# A minibinder across the face of ureidoglycolate hydrolase

The surface this binder covers on ureidoglycolate hydrolase, from Alphaproteobacteria, is built from strands, loops and a short helical stretch. It mixes nonpolar side chains with histidines, arginines and exposed backbone.

Target sequence: MLDVRELTAEAFAPYGQVVAPLRTGGQGAETGYDPEASASEAKLVLGNGEPRLWLMHLPHVGLGFTRIARHRRVTQCLGSLGGKEWLIGVAPPGDFSEDARPRLEDIVAFRVPGDRLIKLHVGTWHAGPHFIHDECLFFNLENLDTNRRDFHAVPLSAECRYRL

Starting binder, 85 residues: MKEEKEFDDAYDAIEWLERELGMSAEFVQQNGGTSADSDLSADDLGGDEQIAELLQSMMSMGNRIGYNVTAEAKDGKIQVTIEKK

Predicted starting complex, target first:
Amino acid sequence: MLDVRELTAEAFAPYGQVVAPLRTGGQGAETGYDPEASASEAKLVLGNGEPRLWLMHLPHVGLGFTRIARHRRVTQCLGSLGGKEWLIGVAPPGDFSEDARPRLEDIVAFRVPGDRLIKLHVGTWHAGPHFIHDECLFFNLENLDTNRRDFHAVPLSAECRYRL
Amino acid sequence: MKEEKEFDDAYDAIEWLERELGMSAEFVQQNGGTSADSDLSADDLGGDEQIAELLQSMMSMGNRIGYNVTAEAKDGKIQVTIEKK
């Protein structure tokens, strides 16, 4: 069982970057603004291919995973549309060898609000997006050939499940 | 509606299915099962077990979302069909 962490730039830093609004004015103007939002932008690595931005239309597939993947040539960006909260499992990049596997104890889970995006570092292991809704649209920025030439997926020795 | 296409390269078939299903191959591999009804094997695809499993997972995931998806290897080509149930 994975305890689901709240998404902050500091907590997410080993795995990627958070792109969040600088002002959260609809949440109370006096308390919703974070002027230290260096986490409001992400630096991307796209030059090893042709960048592709598309929408995925994903069904609900449950709240667990037995496989995890990484991209070693691109930073992938993800975010939901429609304000829907979602979940992702991640582990730090590690070495890039074909034999590399994340350890189960290094896999952590984050809750991603529907009003922000994440960027995964090159090589970050990830599983998801997962969510409780029946379906969800996702912003996906990567390279055109990521699923052909930049796709390293491995089975896990046990199922990881989100503790909600 | 039924769509059929033929491909010389299995990766082109996968990219086409990504567009038709609206899902990345990565998501499908992670969340799809393998179809017991599939007659594709790694031998049919030049020994590439990973791509054979991915095509099977795409057929399985298509079924979950209301599509009949089939893939056959024939005469050095891959014949793919997708039809809404």
């Amino acid at each position: 069982m994975l305890d689901v962490r709240e998404l902050t730039a500091e907590a997410f830093a080993p795995y990627g970057q958070v792109v969040a609004p600088l002002r959260t004015g609809g949440q109370g103007a006096e308390t919703g603004y974070d002027p230290e939002a260096s986490a409001s932008e992400a630096k991307l690595v796209l030059g090893n291919g042709e960048p592709r931005l598309w929408l995925m239309h994903l069904p609900h597939v449950g709240l667990g995973f037995t496989r995890i993947a990484r991209h070693r040539r691109v930073t992938q960006c993800l975010g939901s549309l429609g304000g829907k909260e979602w979940l992702i499992g991640v582990a730090p990049p590690g070495d890039f060898s074909e034999d590399a596997r994340p350890r189960l104890e290094d896999i952590v889970a984050f809750r991603v609000p529907g009003d922000r995006l994440i960027k995964l570092h090159v090589g970050t292991w990830h599983a998801g997006p997962h969510f409780i809704h029946d379906e969800c649209l996702f912003f996906n920025l990567e390279n055109l050939d990521t699923n052909r030439r930049d796709f390293h997926a491995v089975p896990l020795s046990a199922e990881c499940r989100y503790r909600l | 509606m039924k769509e059929e296409k033929e491909f010389d390269d299995a990766y082109d078939a996968i990219e086409w299915l990504e567009r038709e299903l609206g899902m990345s191959a990565e998501f499908v591999q992670q969340n799809g099962g393998t179809s017991a009804d599939s007659d594709l094997s790694a031998d049919d695809l030049g020994g590439d077990e990973q791509i054979a499993e991915l095509l099977q997972s795409m057929m399985s995931m298509g079924n979950r979302i209301g599509y009949n998806v089939t893939a056959e290897a024939k005469d050095g080509k891959i014949q793919v069909t997708i039809e809404k149930k």

All structures and binding effects here come from a model, and none is an experimental observation. Each variant makes substitutions in the binder's running best, which is initially the starting design.

## The surface around target Pro59

What follows from E18I with F27W? Binder Glu18, in helix 1, forms a salt bridge with target Arg52 and a hydrogen bond with Asn147. Binder Phe27, in helix 2, rests on target Leu58, Pro59 and Val61.

Result: Predicted affinity holds level, and the running best stays. Ile18 lies against target Trp54 and Asn147, while Trp27 keeps the nonpolar contacts and hydrogen-bonds to the target's Pro129 backbone. Binder Glu15 switches from target Arg148 to Arg52. Gains and losses may cancel.

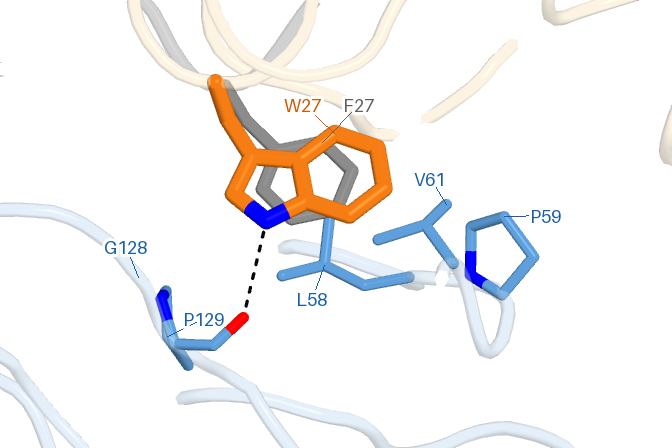
F27W beside target Leu58, Pro59, Val61 and Pro129, with the old side chain gray, the new one orange and target residues blue. Dashes in these pictures mark polar contacts in a single prediction; the text follows the consensus of the predictions, so the two can differ.

How does F27L with Q50L fare? It replaces the same aromatic ring and binder Gln50, in helix 3, which only grazes target Phe151.

Result: The variant is far less likely to bind, by the model, and is dropped. No reliable placement emerges. Leucine may cover the nonpolar patch too poorly, though Leu50 could also be responsible.

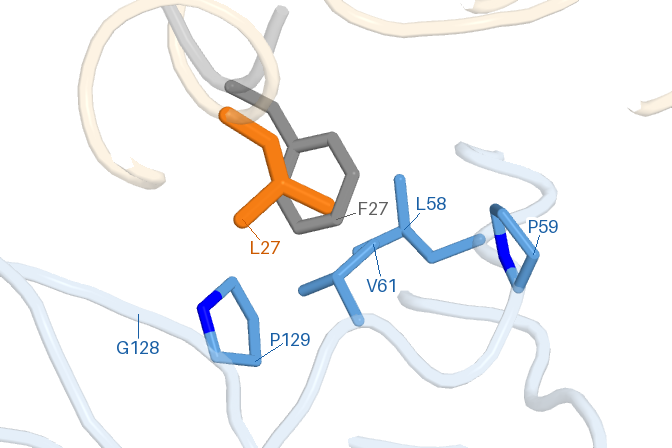
F27L beside target Leu58, Pro59 and Val61.

What about F27Y with N31F? Alongside Phe27 in helix 2, binder Asn31 touches target Val61 and hydrogen-bonds to His130.

Result: Predicted affinity falls sharply, and the pair is discarded. The model cannot settle on a pose. Phenylalanine cannot make Asn31's hydrogen bond, and the added bulk at either position may crowd the target's loops.

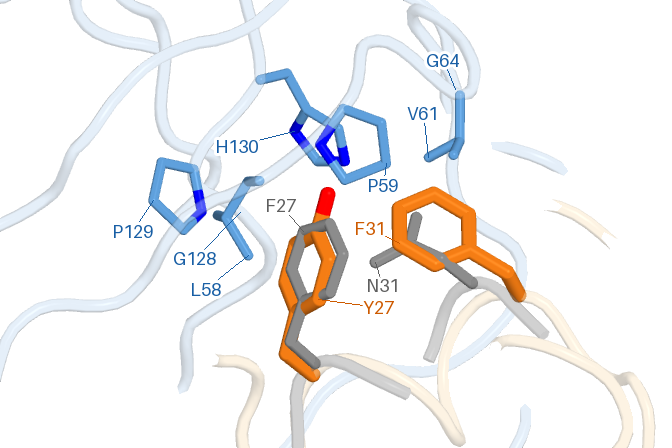
F27Y and N31F near target Pro59, Val61, Pro129 and His130.

## Helix 1 and the loop after it

What do Y11Q and Q50A do together? Binder Tyr11, in helix 1, leans on target Arg148, while binder Gln50 brushes target Phe151.

Result: Expected binding is about the same, so neither is kept. Gln11 still touches Arg148, and Ala50 has no lasting target contact. Neither original side chain appears essential.

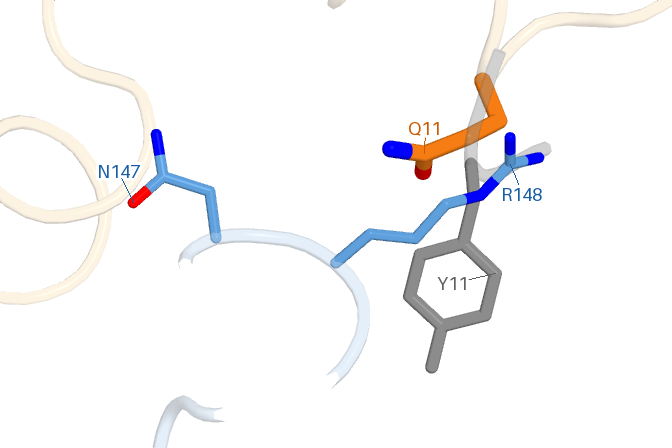
Y11Q beside target Asn147 and Arg148.

Does E15D matter? Binder Glu15, in helix 1, pairs with target Arg148.

Result: Predicted affinity barely moves, and Glu15 stays. The shorter Asp15 makes the same salt bridge, so either length seems adequate.

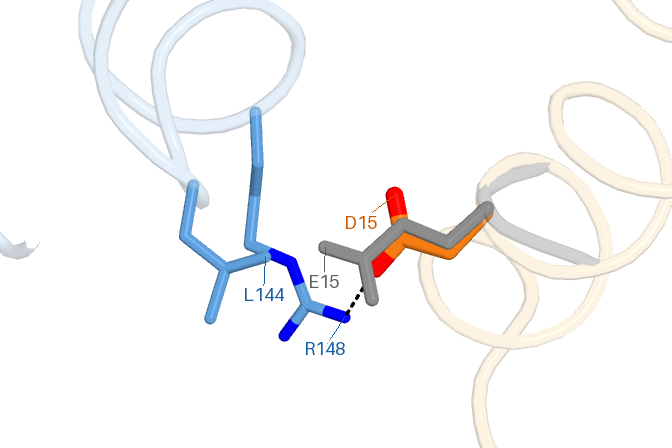
E15D near target Leu144 and Arg148.

What happens with E18P and M23S? Binder Glu18 engages target Arg52 and Asn147, and binder Met23, in the following loop, lies on target Leu58 and Pro59.

Result: This is expected to be a much weaker binder and is set aside. Its position on the target is uncertain. Proline may distort helix 1, while serine offers little nonpolar surface. Losing the salt bridge is an unlikely sole cause, since the Ile18 variant lacks it too.

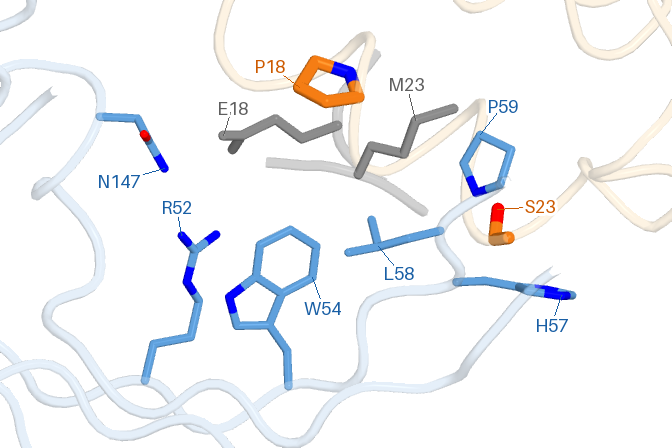
E18P and M23S, laid onto the earlier design's pose, near target Arg52, Leu58, Pro59 and Asn147.

## The surface from target His126 to Phe151

How does helix 2 respond to E26N with Q30E? Binder Glu26 hydrogen-bonds to target His71 and His126 and touches Ala69 and Phe151. Binder Gln30 bonds to the backbone of target Arg67, His126 and Gly128.

Result: Predicted affinity falls, and the running best is unchanged. Asn26 bonds only to His126, and Glu30 only to Gly128. The histidines may prefer an acid, and glutamate lacks the amide NH₂ that can donate to backbone carbonyls. Either loss could account for the drop.

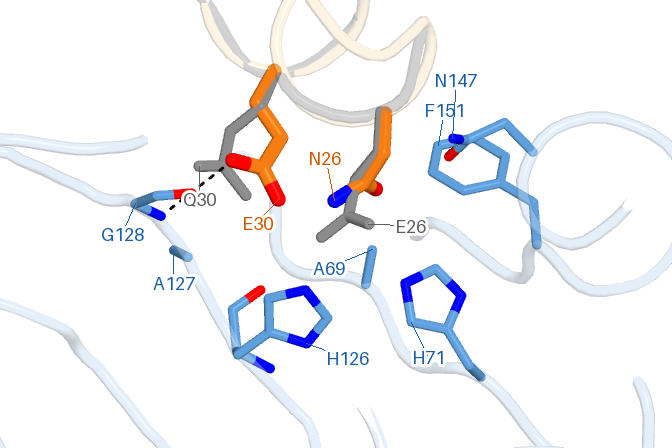
E26N and Q30E among target His71, His126, Gly128 and Phe151.

What is the effect of E15Q? It removes the charge with which binder Glu15 engages target Arg148.

Result: The model finds binding about equally likely, and Glu15 remains. Gln15 hydrogen-bonds to the target's Leu144 backbone instead. The salt bridge may be dispensable because binder Asp9 and Asp12 also pair with Arg148.

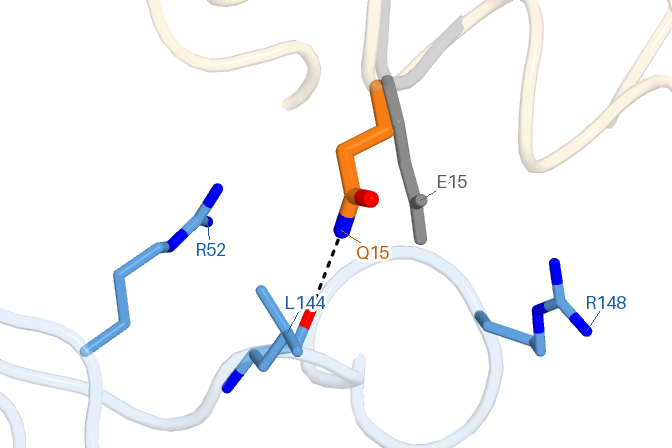
E15Q near target Arg52, Leu144 and Arg148.

What does A25H change? Binder Ala25, in helix 2, sits against target Asn147.

Result: No clear change in affinity is predicted, so alanine stays. His25 bonds to the Asn147 backbone and reaches target Phe151, but binder Gln29 loses its own Phe151 contact. This looks like an even exchange.

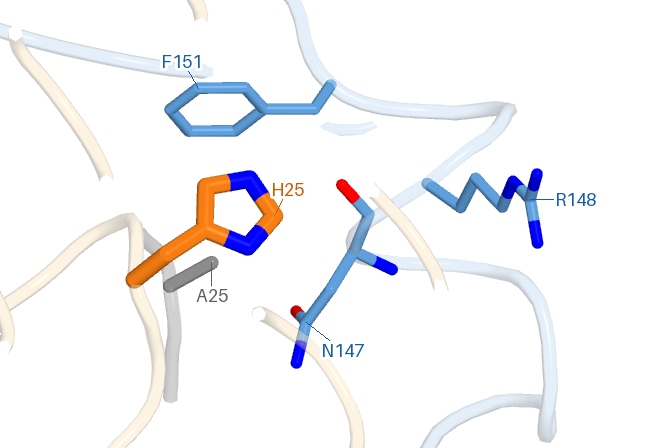
A25H beside target Asn147 and Phe151.

What comes of E26D? It shortens the binder acid that bonds to target His71 and His126.

Result: The variant is expected to bind about as well and is not adopted. Asp26 keeps both histidine bonds while losing contact with target Ala69 and Phe151. Those bonds probably matter more than the packing.

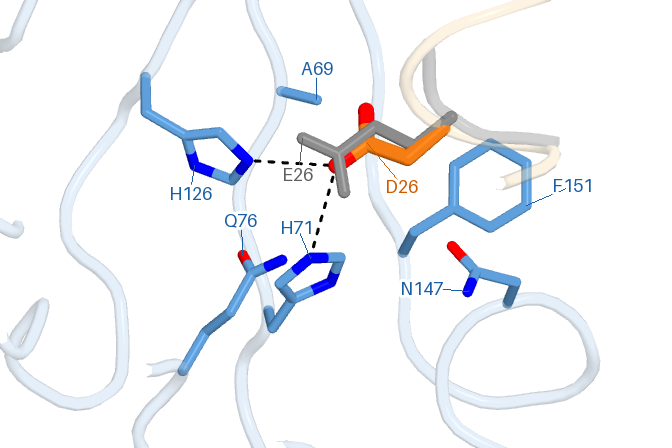
E26D near target Ala69, His71, His126 and Phe151.

How do Q29R and R64K compare with the running best? Binder Gln29, in helix 2, touches target Phe151, and binder Arg64, in helix 3, skims target Val61.

Result: Predicted affinity is essentially unchanged, and neither is retained. Arg29 keeps Phe151 and bonds to the target's Asn147 backbone, while Lys64 meets target Pro59. Losses elsewhere, including binder Asp9's salt bridge, may offset these gains.

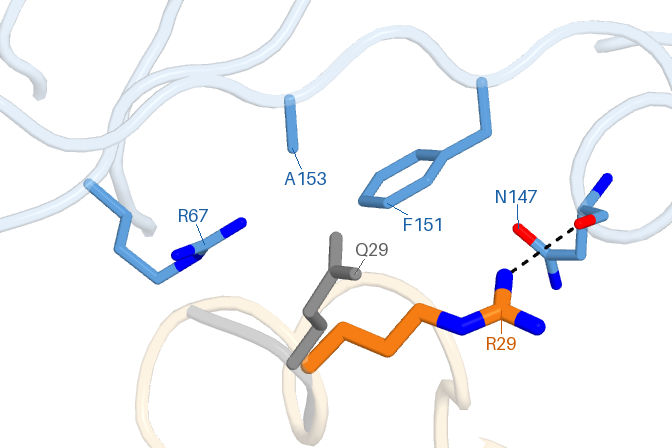
Q29R near target Arg67, Asn147, Phe151 and Ala153.

And Q29W alone? Binder Gln29 has only target Phe151 as a partner.

Result: Predicted affinity rises, and this becomes the running best. Trp29 lies against target Arg67, Phe151, Ala153 and Val154, with a backbone hydrogen bond to Arg67. Its broad ring probably covers surface that glutamine and arginine leave exposed.

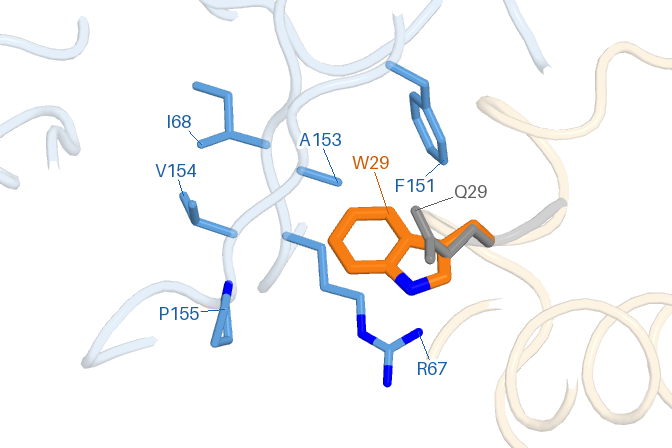
Q29W beside target Arg67, Phe151, Ala153 and Val154.

## Helix 3 and its neighbours

What do F27W and R64Y do in the Trp29 design? Binder Phe27 now touches target Leu58, Pro59, Val61 and Pro129, and binder Arg64 rests on Val61.

Result: The model rates this variant more likely to bind, and both substitutions carry forward. Trp27 adds contact with target Gly128 and bonds to the Pro129 backbone. Tyr64 lies on target Pro59 and bonds to the His60 backbone. Both rings plausibly combine nonpolar coverage with hydrogen bonding, but neither earns separate credit, especially as F27W with E18I brings no gain.

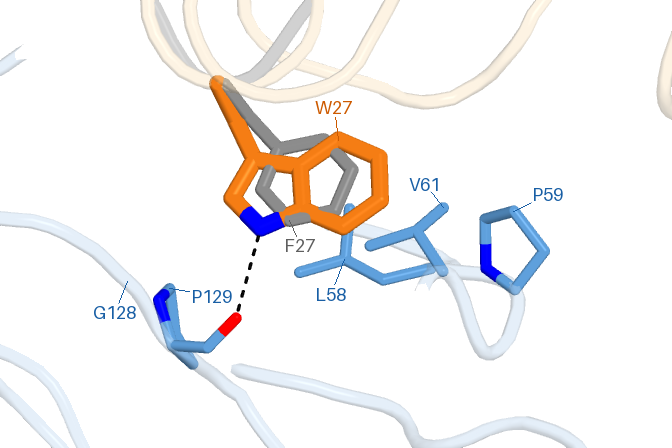
F27W beside target Leu58, Pro59, Val61, Gly128 and Pro129.

What follows from E15D with E53D? Binder Glu15 is now only marginally in touch with target Leu144 and Arg148. Binder Glu53, in helix 3, has no steady partner.

Result: A stronger binder is expected, and it becomes the running best. Asp15 hydrogen-bonds to target Asn147, and Asp53 forms a salt bridge with target Arg67. That bridge is a plausible cause, since E15D alone is neutral in the starting design, but the pair is not separated here.

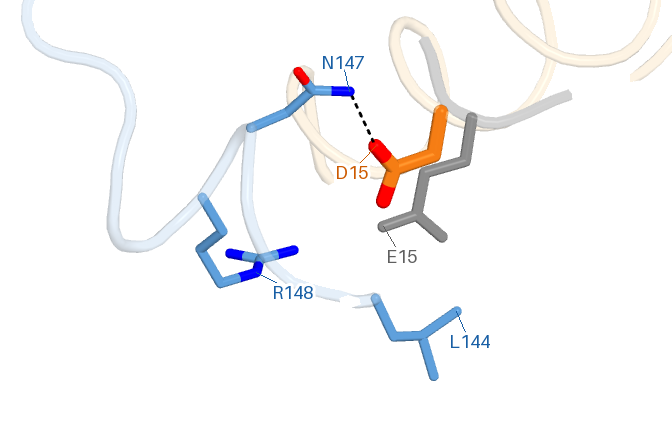
E15D near target Leu144, Asn147 and Arg148.

How does N31S with D53E fare? Binder Asn31 touches target Val61 and bonds to His130, while binder Asp53 pairs with target Arg67.

Result: Predicted affinity falls, so Asn31 and Asp53 stay. Ser31 keeps Val61 but loses the His130 bond, and Glu53 makes no steady contact. Serine may be too short and glutamate poorly positioned, though their separate costs are unknown.

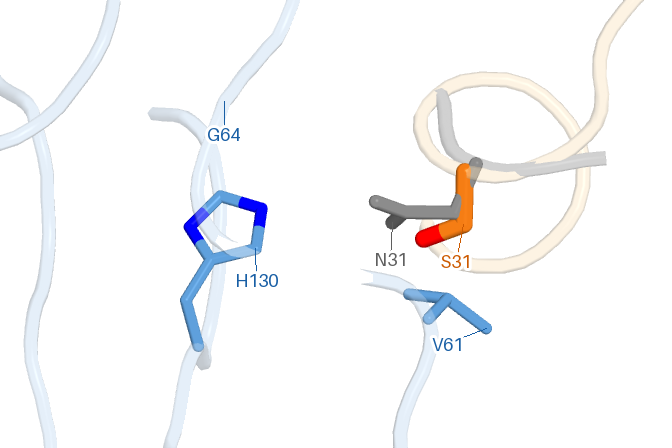
N31S near target Val61, Gly64 and His130.

## What this surface asks of a binder

The best design overall carries E15D, F27W, Q29W, E53D and R64Y, and is expected to be a far stronger binder than the start, with a confidently modelled interface.

Final sequence: MKEEKEFDDAYDAIDWLERELGMSAEWVWQNGGTSADSDLSADDLGGDEQIADLLQSMMSMGNYIGYNVTAEAKDGKIQVTIEKK

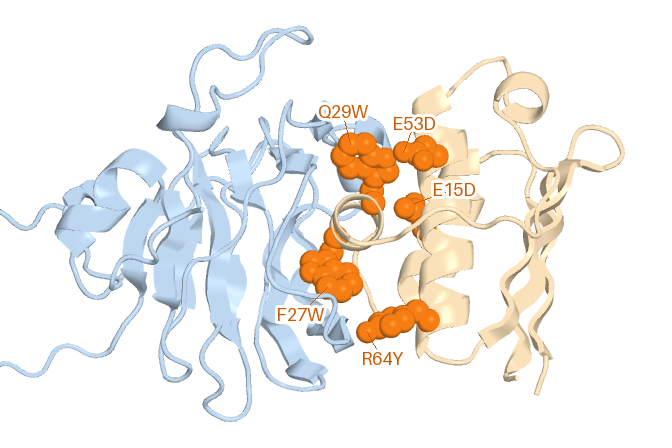
The final complex, with the target pale blue, the binder pale orange and side chains that differ from the start as orange spheres.

The predictions favor an interface centred on binder helix 2. The clearest evidence supports tryptophan at binder position 29, against target Arg67, Ala153 and Val154. Binder position 27 suits tryptophan or phenylalanine over target Leu58, Pro59 and Val61, flanked by Met23 and Tyr64.

The favored polar contacts are an acid at binder position 26 for target His71 and His126, binder Gln30 for the target backbone, binder Asn31 for target His130, and binder Asp53 for target Arg67. Binder positions 11, 15 and 25 appear more tolerant.

The predictions argue against proline in helix 1, smaller side chains at binder positions 23 and 27, tyrosine at 27 beside a bulky 31, and disrupting the hydrogen bonds at 26, 30 and 31. Each of these cautions rests on paired substitutions, so the individual culprits remain uncertain.